# Fitting a nanobody to the helices of an anti-sigma factor antagonist

A patch of leucine and methionine ringed by lysines and polar side chains poses an awkward chemical problem: a binder has to cover the greasy middle without stranding the charged rim away from water. Our target, an anti-sigma factor antagonist from Deferribacterales, presents such a patch, mostly on helices.

Target: MMKIHTEDYGQFKVLKVAGKVDILTSSEIRAKLADVARARISVLVVDLDKVVYMDSSGLATFLEGLKSMKEYGGVLRLVNVPERIDKVLKLMKLDQVFEVYDSVDEASRGK

Starting nanobody: DVQLQASGGGSVQAGGSLRLSCVASQNILEDAVMGWYRQVPGSQRERVALIFLDVPLYAGSVEGRFTISRDNAKNSIYLQMNNLKPEDSAVYYCRAVLGGDYWGQGTQVTVSS

Here is the predicted structure of the unmutated complex.
């Protein structure tokens, strides 16, 4: 079962995702990302610490969110990427597309 | 082993359009991260556009002017380049990533003012 929790810090927003991210669960994430883009949030930090599985449909969903935010100058950054998911990012060279940080604080600043 | 063949480059005046094509030797494009990169002499290659599961992403310098697309039946991706500027002059390379990292040989685009 996948769970999503959103935290609002004014200058940035954090989306915490737990569980499996796949074709069955990506629609809920897509809806949350659409809300972020509609609100024109400047910085979205996606915390993947509790994600146990993510397939290509999940990665594409986050890529879609990144694209949507770029349209108004916003950024989407990943934090706490589990080792298994980090390996998939590198295998697909999407680690060259997504900004990945070690903490929410670093991701909020781009450092 | 995947081979990529890029074509469609040429010379145009500023404001013109070109369409680049990249054909893969095998049917791998549906799941691959496909992209277009460009390089001017003395510089590193820069990403111009990519497409993954029908989600396109563009460099800011080409947003709104360039469109990446793919046709899986023809094992091809395309880059439609509109409103070309002299700054777009470069060798354009296509790239495919699926297990391996594959590059085409490049096609020259020259935009004169």
């Amino acid at each position: 079962m996948m769970k999503i929790h959103t935290e609002d810090y004014g200058q940035f927003k954090v989306l915490k995702v737990a569980g499996k991210v796949d074709i069955l669960t990506s629609s809920e994430i897509r809806a949350k990302l659409a809300d972020v883009a509609r609100a024109r949030i400047s910085v979205l930090v996606v915390d993947l610490d509790k994600v146990v599985y993510m397939d290509s449909s999940g990665l594409a969903t986050f890529l879609e969110g990144l694209k949507s935010m770029k349209e108004y100058g916003g950024v989407l950054r990943l934090v706490n990427v589990p080792e298994r998911i980090d390996k998939v990012l590198k295998l697909m060279k999407l680690d060259q597309v997504f900004e990945v940080y070690d903490s929410v604080d670093e991701a909020s600043r781009g450092k | 082993d995947v081979q990529l063949q890029a074509s469609g480059g040429g010379s145009v005046q500023a404001g013109g359009s070109l369409r680049l094509s990249c054909v893969a030797s095998q049917n791998i494009l549906e799941d691959a991260v496909m992209g277009w990169y460009r390089q001017v002499p003395g510089s590193q290659r820069e990403r111009v556009a990519l497409i993954f599961l029908d989600v396109p992403l563009y460099a800011g310098s080409v947003e709104g002017r360039f469109t990446i697309s793919r046709d899986n039946a023809k094992n091809s991706i395309y880059l439609q380049m509109n409103n070309l500027k002299p700054e777009d002059s470069a060798v354009y390379y296509c790239r495919a990533v699926l297990g391996g990292d594959y590059w085409g040989q490049g096609t020259q685009v020259t935009v004169s003012s």

Numbering is sequential along each chain and follows no antibody scheme. Every structure and effect here is computed, by comparing predicted complexes, and none is measured.

At the start, the binder's CDR2 lies along the target helix running from S56 to K70, while its V33 in CDR1 and V97 in CDR3 meet the target around M92. Each variant adds one mutation to the incumbent, the best design so far.

## P56A

With P56A in CDR2, the binder is predicted to hold the target more firmly. Proline rests against the target's K67, whereas alanine hydrogen-bonds to it through the backbone. Removing the ring frees an amide and loosens the main chain, which may allow that bond. A56 is kept.

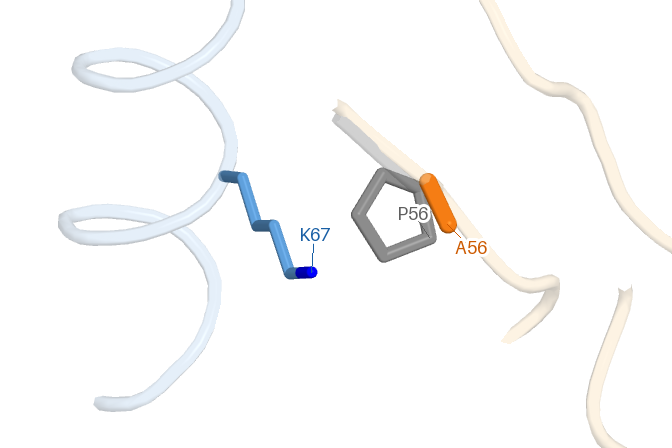
P56A beside K67, with the old side chain gray, the new one orange and target residues blue. Each close-up shows one of several predicted models, with close polar atoms joined by dashes; only those that persist from model to model count as bonds in the text.

## L29S

If L29S is engineered into CDR1, the target is expected to find the binder a far tighter partner. Neither residue makes a lasting contact, but the binder's D31 now reaches target S56, and its F52 reaches target L59. The effect looks indirect, perhaps a resettling of the loop. S29 joins A56 in the incumbent.

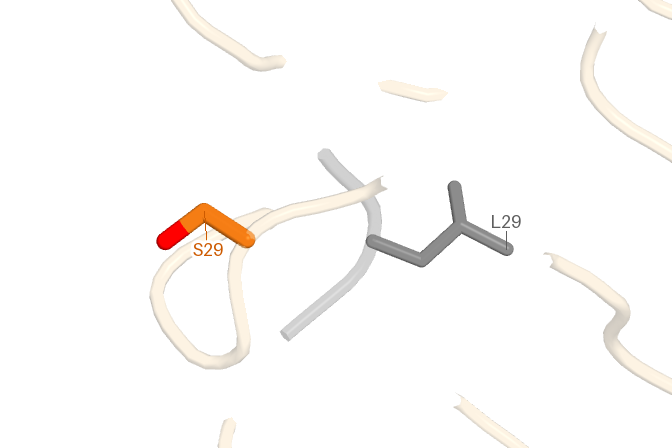
L29S, with the old binder laid onto the new pose and no target residue near enough to draw.

## V97L

The V97L variant should, by prediction, bind far less tightly than the incumbent. Valine in CDR3 fits against the target's M92 and K93; with leucine, no reliable complex emerges. Both are hydrophobic, so the extra length or different branching is the likely trouble.

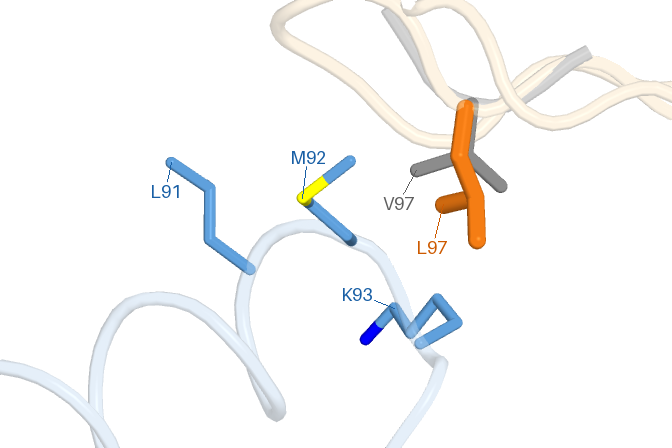
V97L laid onto the earlier pose, with target L91, M92 and K93.

## R95P

With R95P in CDR3, the modelled hold is far weaker. In the incumbent, arginine lies along target K93 and hydrogen-bonds to Q96, but the proline variant has no dependable placement. Proline offers neither the reach nor the donors, and may also distort the backbone.

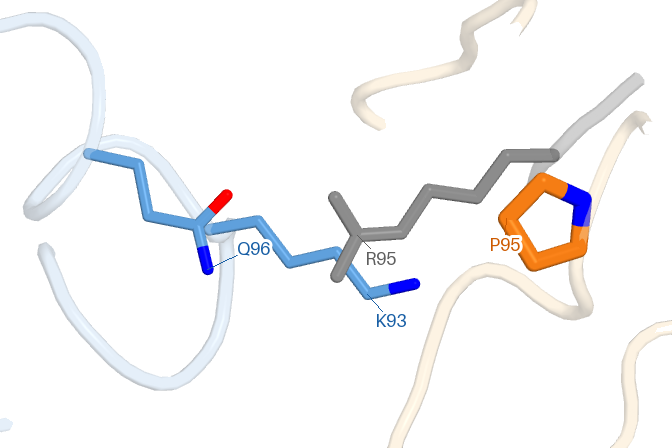
R95P with target K93 and Q96.

## V55Q

If V55Q goes into CDR2, the target should find a far looser partner in the predicted complex. Valine nestles against the target's A60, L63 and E64, and glutamine leaves the pose uncertain. A long polar side chain probably suits this close, largely nonpolar contact poorly.

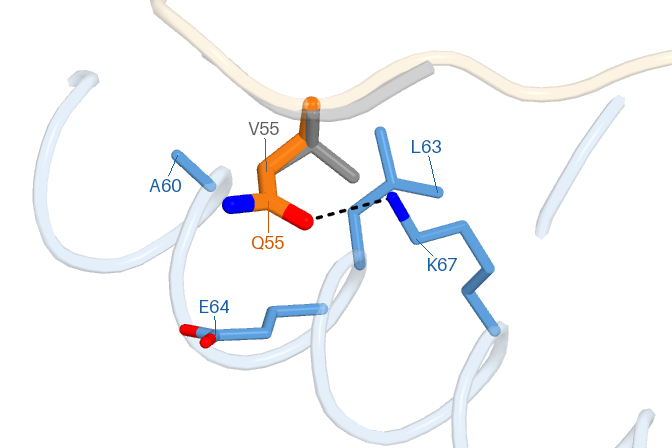
V55Q with target A60, L63, E64 and K67.

## L57W

The L57W variant is expected to bind far less tightly than the incumbent. This CDR2 leucine touches the target's L63, L66 and K67, and with tryptophan the binder cannot be placed convincingly. The rigid indole is presumably too large for the space.

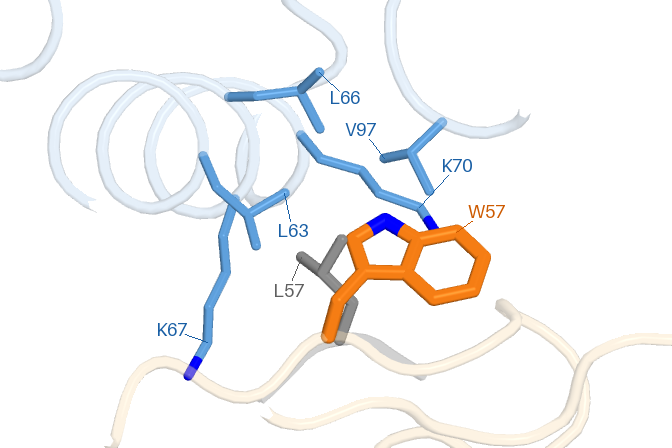
L57W with target L63, L66, K67, K70 and V97.

## D101L

With D101L in CDR3, the predicted grip is far weaker. Aspartate sits against K93 in a target loop, which leucine only grazes. No salt bridge is seen, but a negative charge near that lysine may still help.

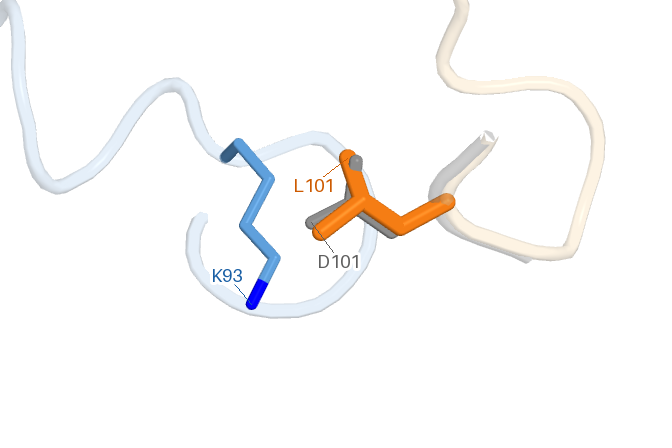
D101L beside target K93.

## L50D

If L50D is introduced into CDR2, the target is predicted to find a far looser partner. Leucine only brushes the target's L63 and V97, yet aspartate leaves no trustworthy pose. A carboxylate beside those hydrophobic residues would probably lose water without compensation.

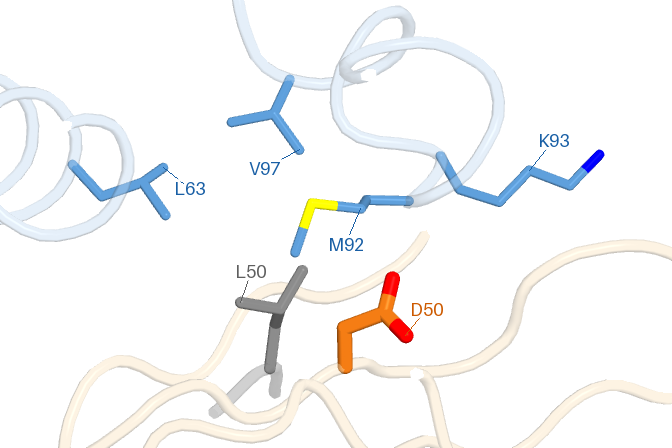
L50D with target L63, M92, K93 and V97.

## D54Y

The D54Y variant should bind more tightly than the incumbent, according to the prediction. This CDR2 aspartate has no steady partner. Tyrosine lies against the target's A60 and E64 and hydrogen-bonds to R30 and E64, so a ring with a polar tip seems well suited to the charged rim. The incumbent now carries S29, Y54 and A56.

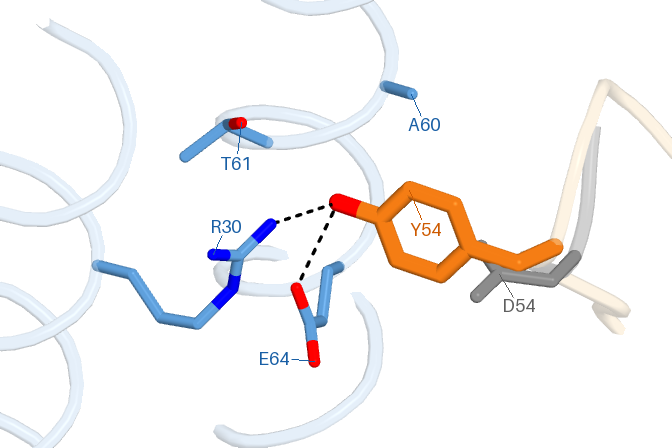
D54Y with target R30, A60, T61 and E64.

## D31T

With D31T in CDR1, the binder is predicted to hold about as firmly. The incumbent's aspartate hydrogen-bonds to target S56, while threonine simply leans on it. That bond apparently adds little, and D31 stays.

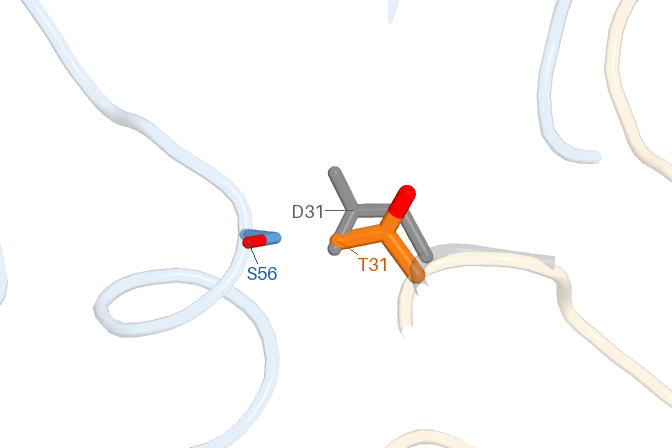
D31T beside target S56.

## F52I

If F52I is built into CDR2, the target is expected to find a far looser partner. Phenylalanine spans the target's S56, L59, A60, L63, M92 and L94; isoleucine keeps only S56 and A60. The binder's L53 also loses target S56, and its R95 loses the bond to Q96 while coming close to the like charge of K93. The ring seems both to cover the hydrophobic centre and to keep its neighbours in register.

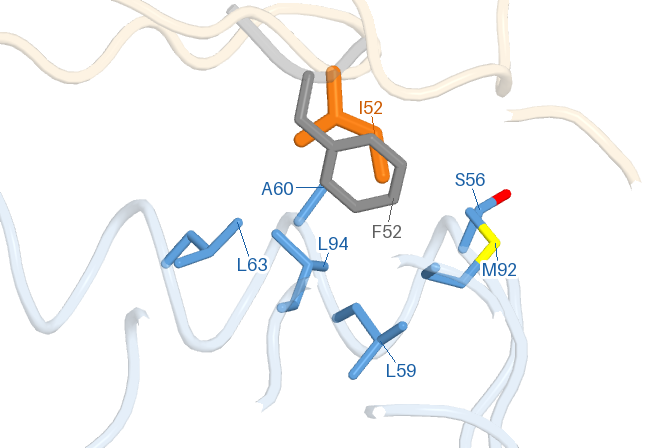
F52I with target S56, L59, A60, L63, M92 and L94.

## D31N

The D31N variant is predicted to bind about as well as the incumbent. Asparagine gives up the hydrogen bond and merely skims the target's S56 and M92. As with threonine, neither the charge nor the bond appears essential, and D31 remains.

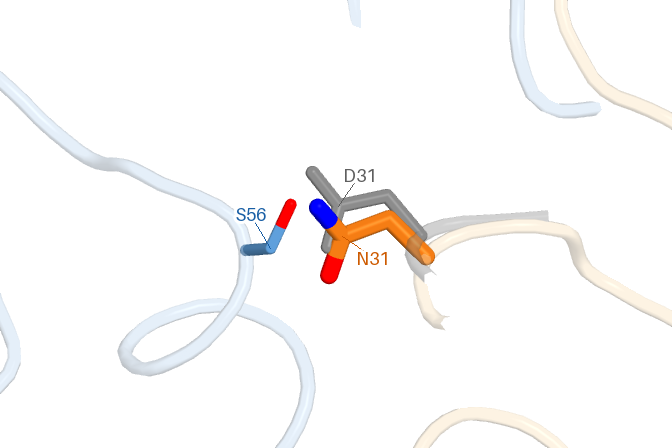
D31N beside target S56.

## D101N

With D101N, the computed hold is weaker. Asparagine still touches target K93 and has nearly the shape of aspartate, which points to the missing charge as the cost. It fares better than leucine did, perhaps because it remains small and polar.

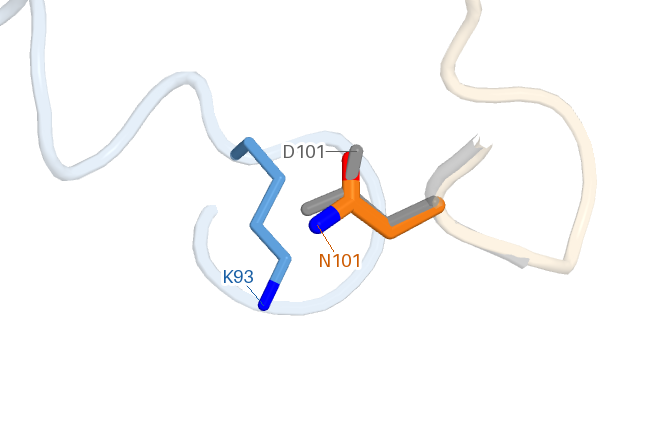
D101N beside target K93.

## L50V

If L50V is made, the target should find the binder a looser partner in the model. Valine loses the light contact with target L63 and V97, and a new hydrogen bond from binder R47 to the backbone of target Q96 does not make up the difference. Together with L50D, this suggests that both hydrophobicity and reach matter here.

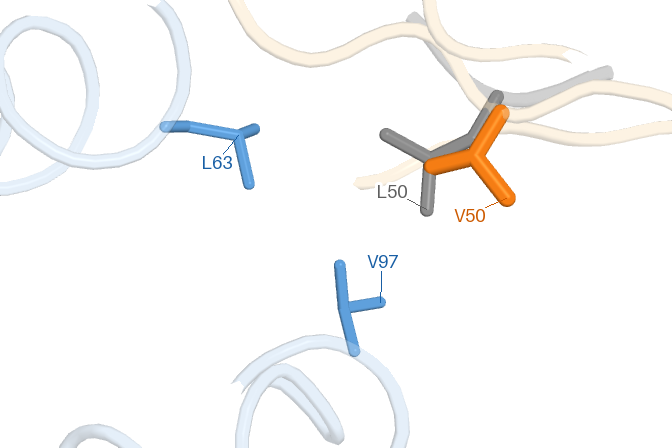
L50V with target L63 and V97.

## Y54L

The Y54L variant is expected to bind less tightly than the incumbent. The bonds to target R30 and E64 disappear, and leucine, like the original aspartate, finds no lasting contact. Hydrophobicity alone does not seem to replace tyrosine's reach and hydroxyl.

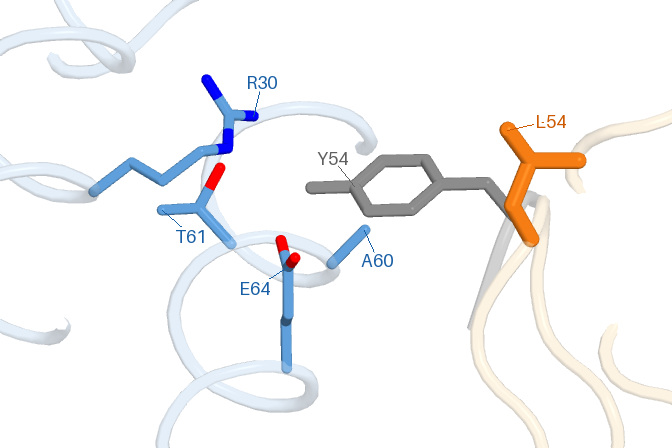
Y54L with target R30, A60, T61 and E64.

## D101W

With D101W, the binder is predicted to hold far less firmly. Tryptophan still meets target K93, but the binder's R95 loses its bond to Q96. All three replacements remove the charge, and the two hydrophobic ones appear to cost the most.

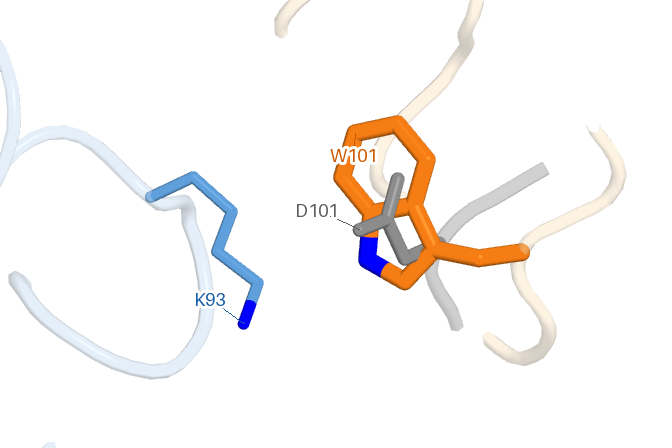
D101W beside target K93.

## V33E

If V33E is engineered into CDR1, the target is expected to find a far looser partner. Valine rests on the target's M92 and L94, and glutamate yields no credible pose. Although K93 is nearby, the carboxylate would probably face those nonpolar side chains.

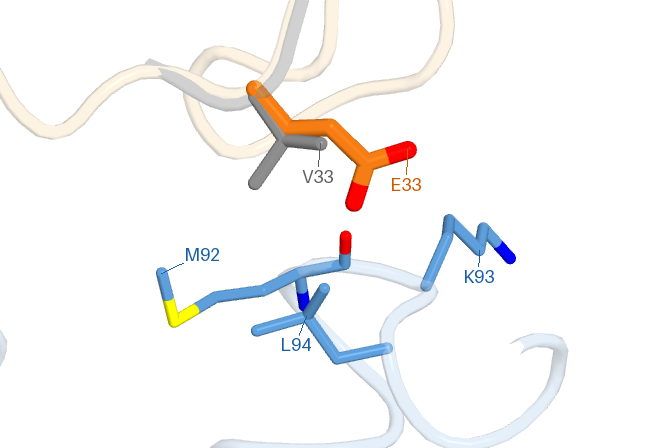
V33E laid onto the earlier pose, with target M92, K93 and L94.

## What this target wants from a binder

The best design carries L29S, D54Y and P56A. Its interface is modelled with confidence, and it is predicted to bind far more tightly than the starting nanobody.

Final nanobody: DVQLQASGGGSVQAGGSLRLSCVASQNISEDAVMGWYRQVPGSQRERVALIFLYVALYAGSVEGRFTISRDNAKNSIYLQMNNLKPEDSAVYYCRAVLGGDYWGQGTQVTVSS

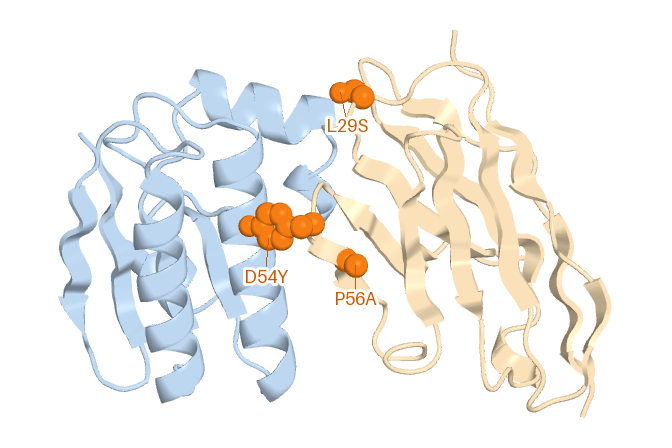
The final complex, target pale blue and binder pale orange, with side chains that differ from the start as orange spheres.

Over the hydrophobic centre around the target's L63, M92 and L94, the predictions favor closely fitted nonpolar side chains on the binder: an aromatic ring at 52, valines at 33, 55 and 97, and leucines at 50 and 57.

At the rim, they favor tyrosine at binder position 54 for target R30 and E64, arginine at 95 for Q96, and aspartate at 101 beside K93. Backbone hydrogen bonds from the binder's A56 and Y58 engage target K67 and K70. Serine is preferred to leucine at 29, apparently indirectly, while 31 accepts each small polar residue tried.

The predictions argue against charged or polar groups over the centre, extra bulk at 57 or 97, smaller side chains at 50 or 52, proline at 56 or 95, and loss of the negative charge at 101.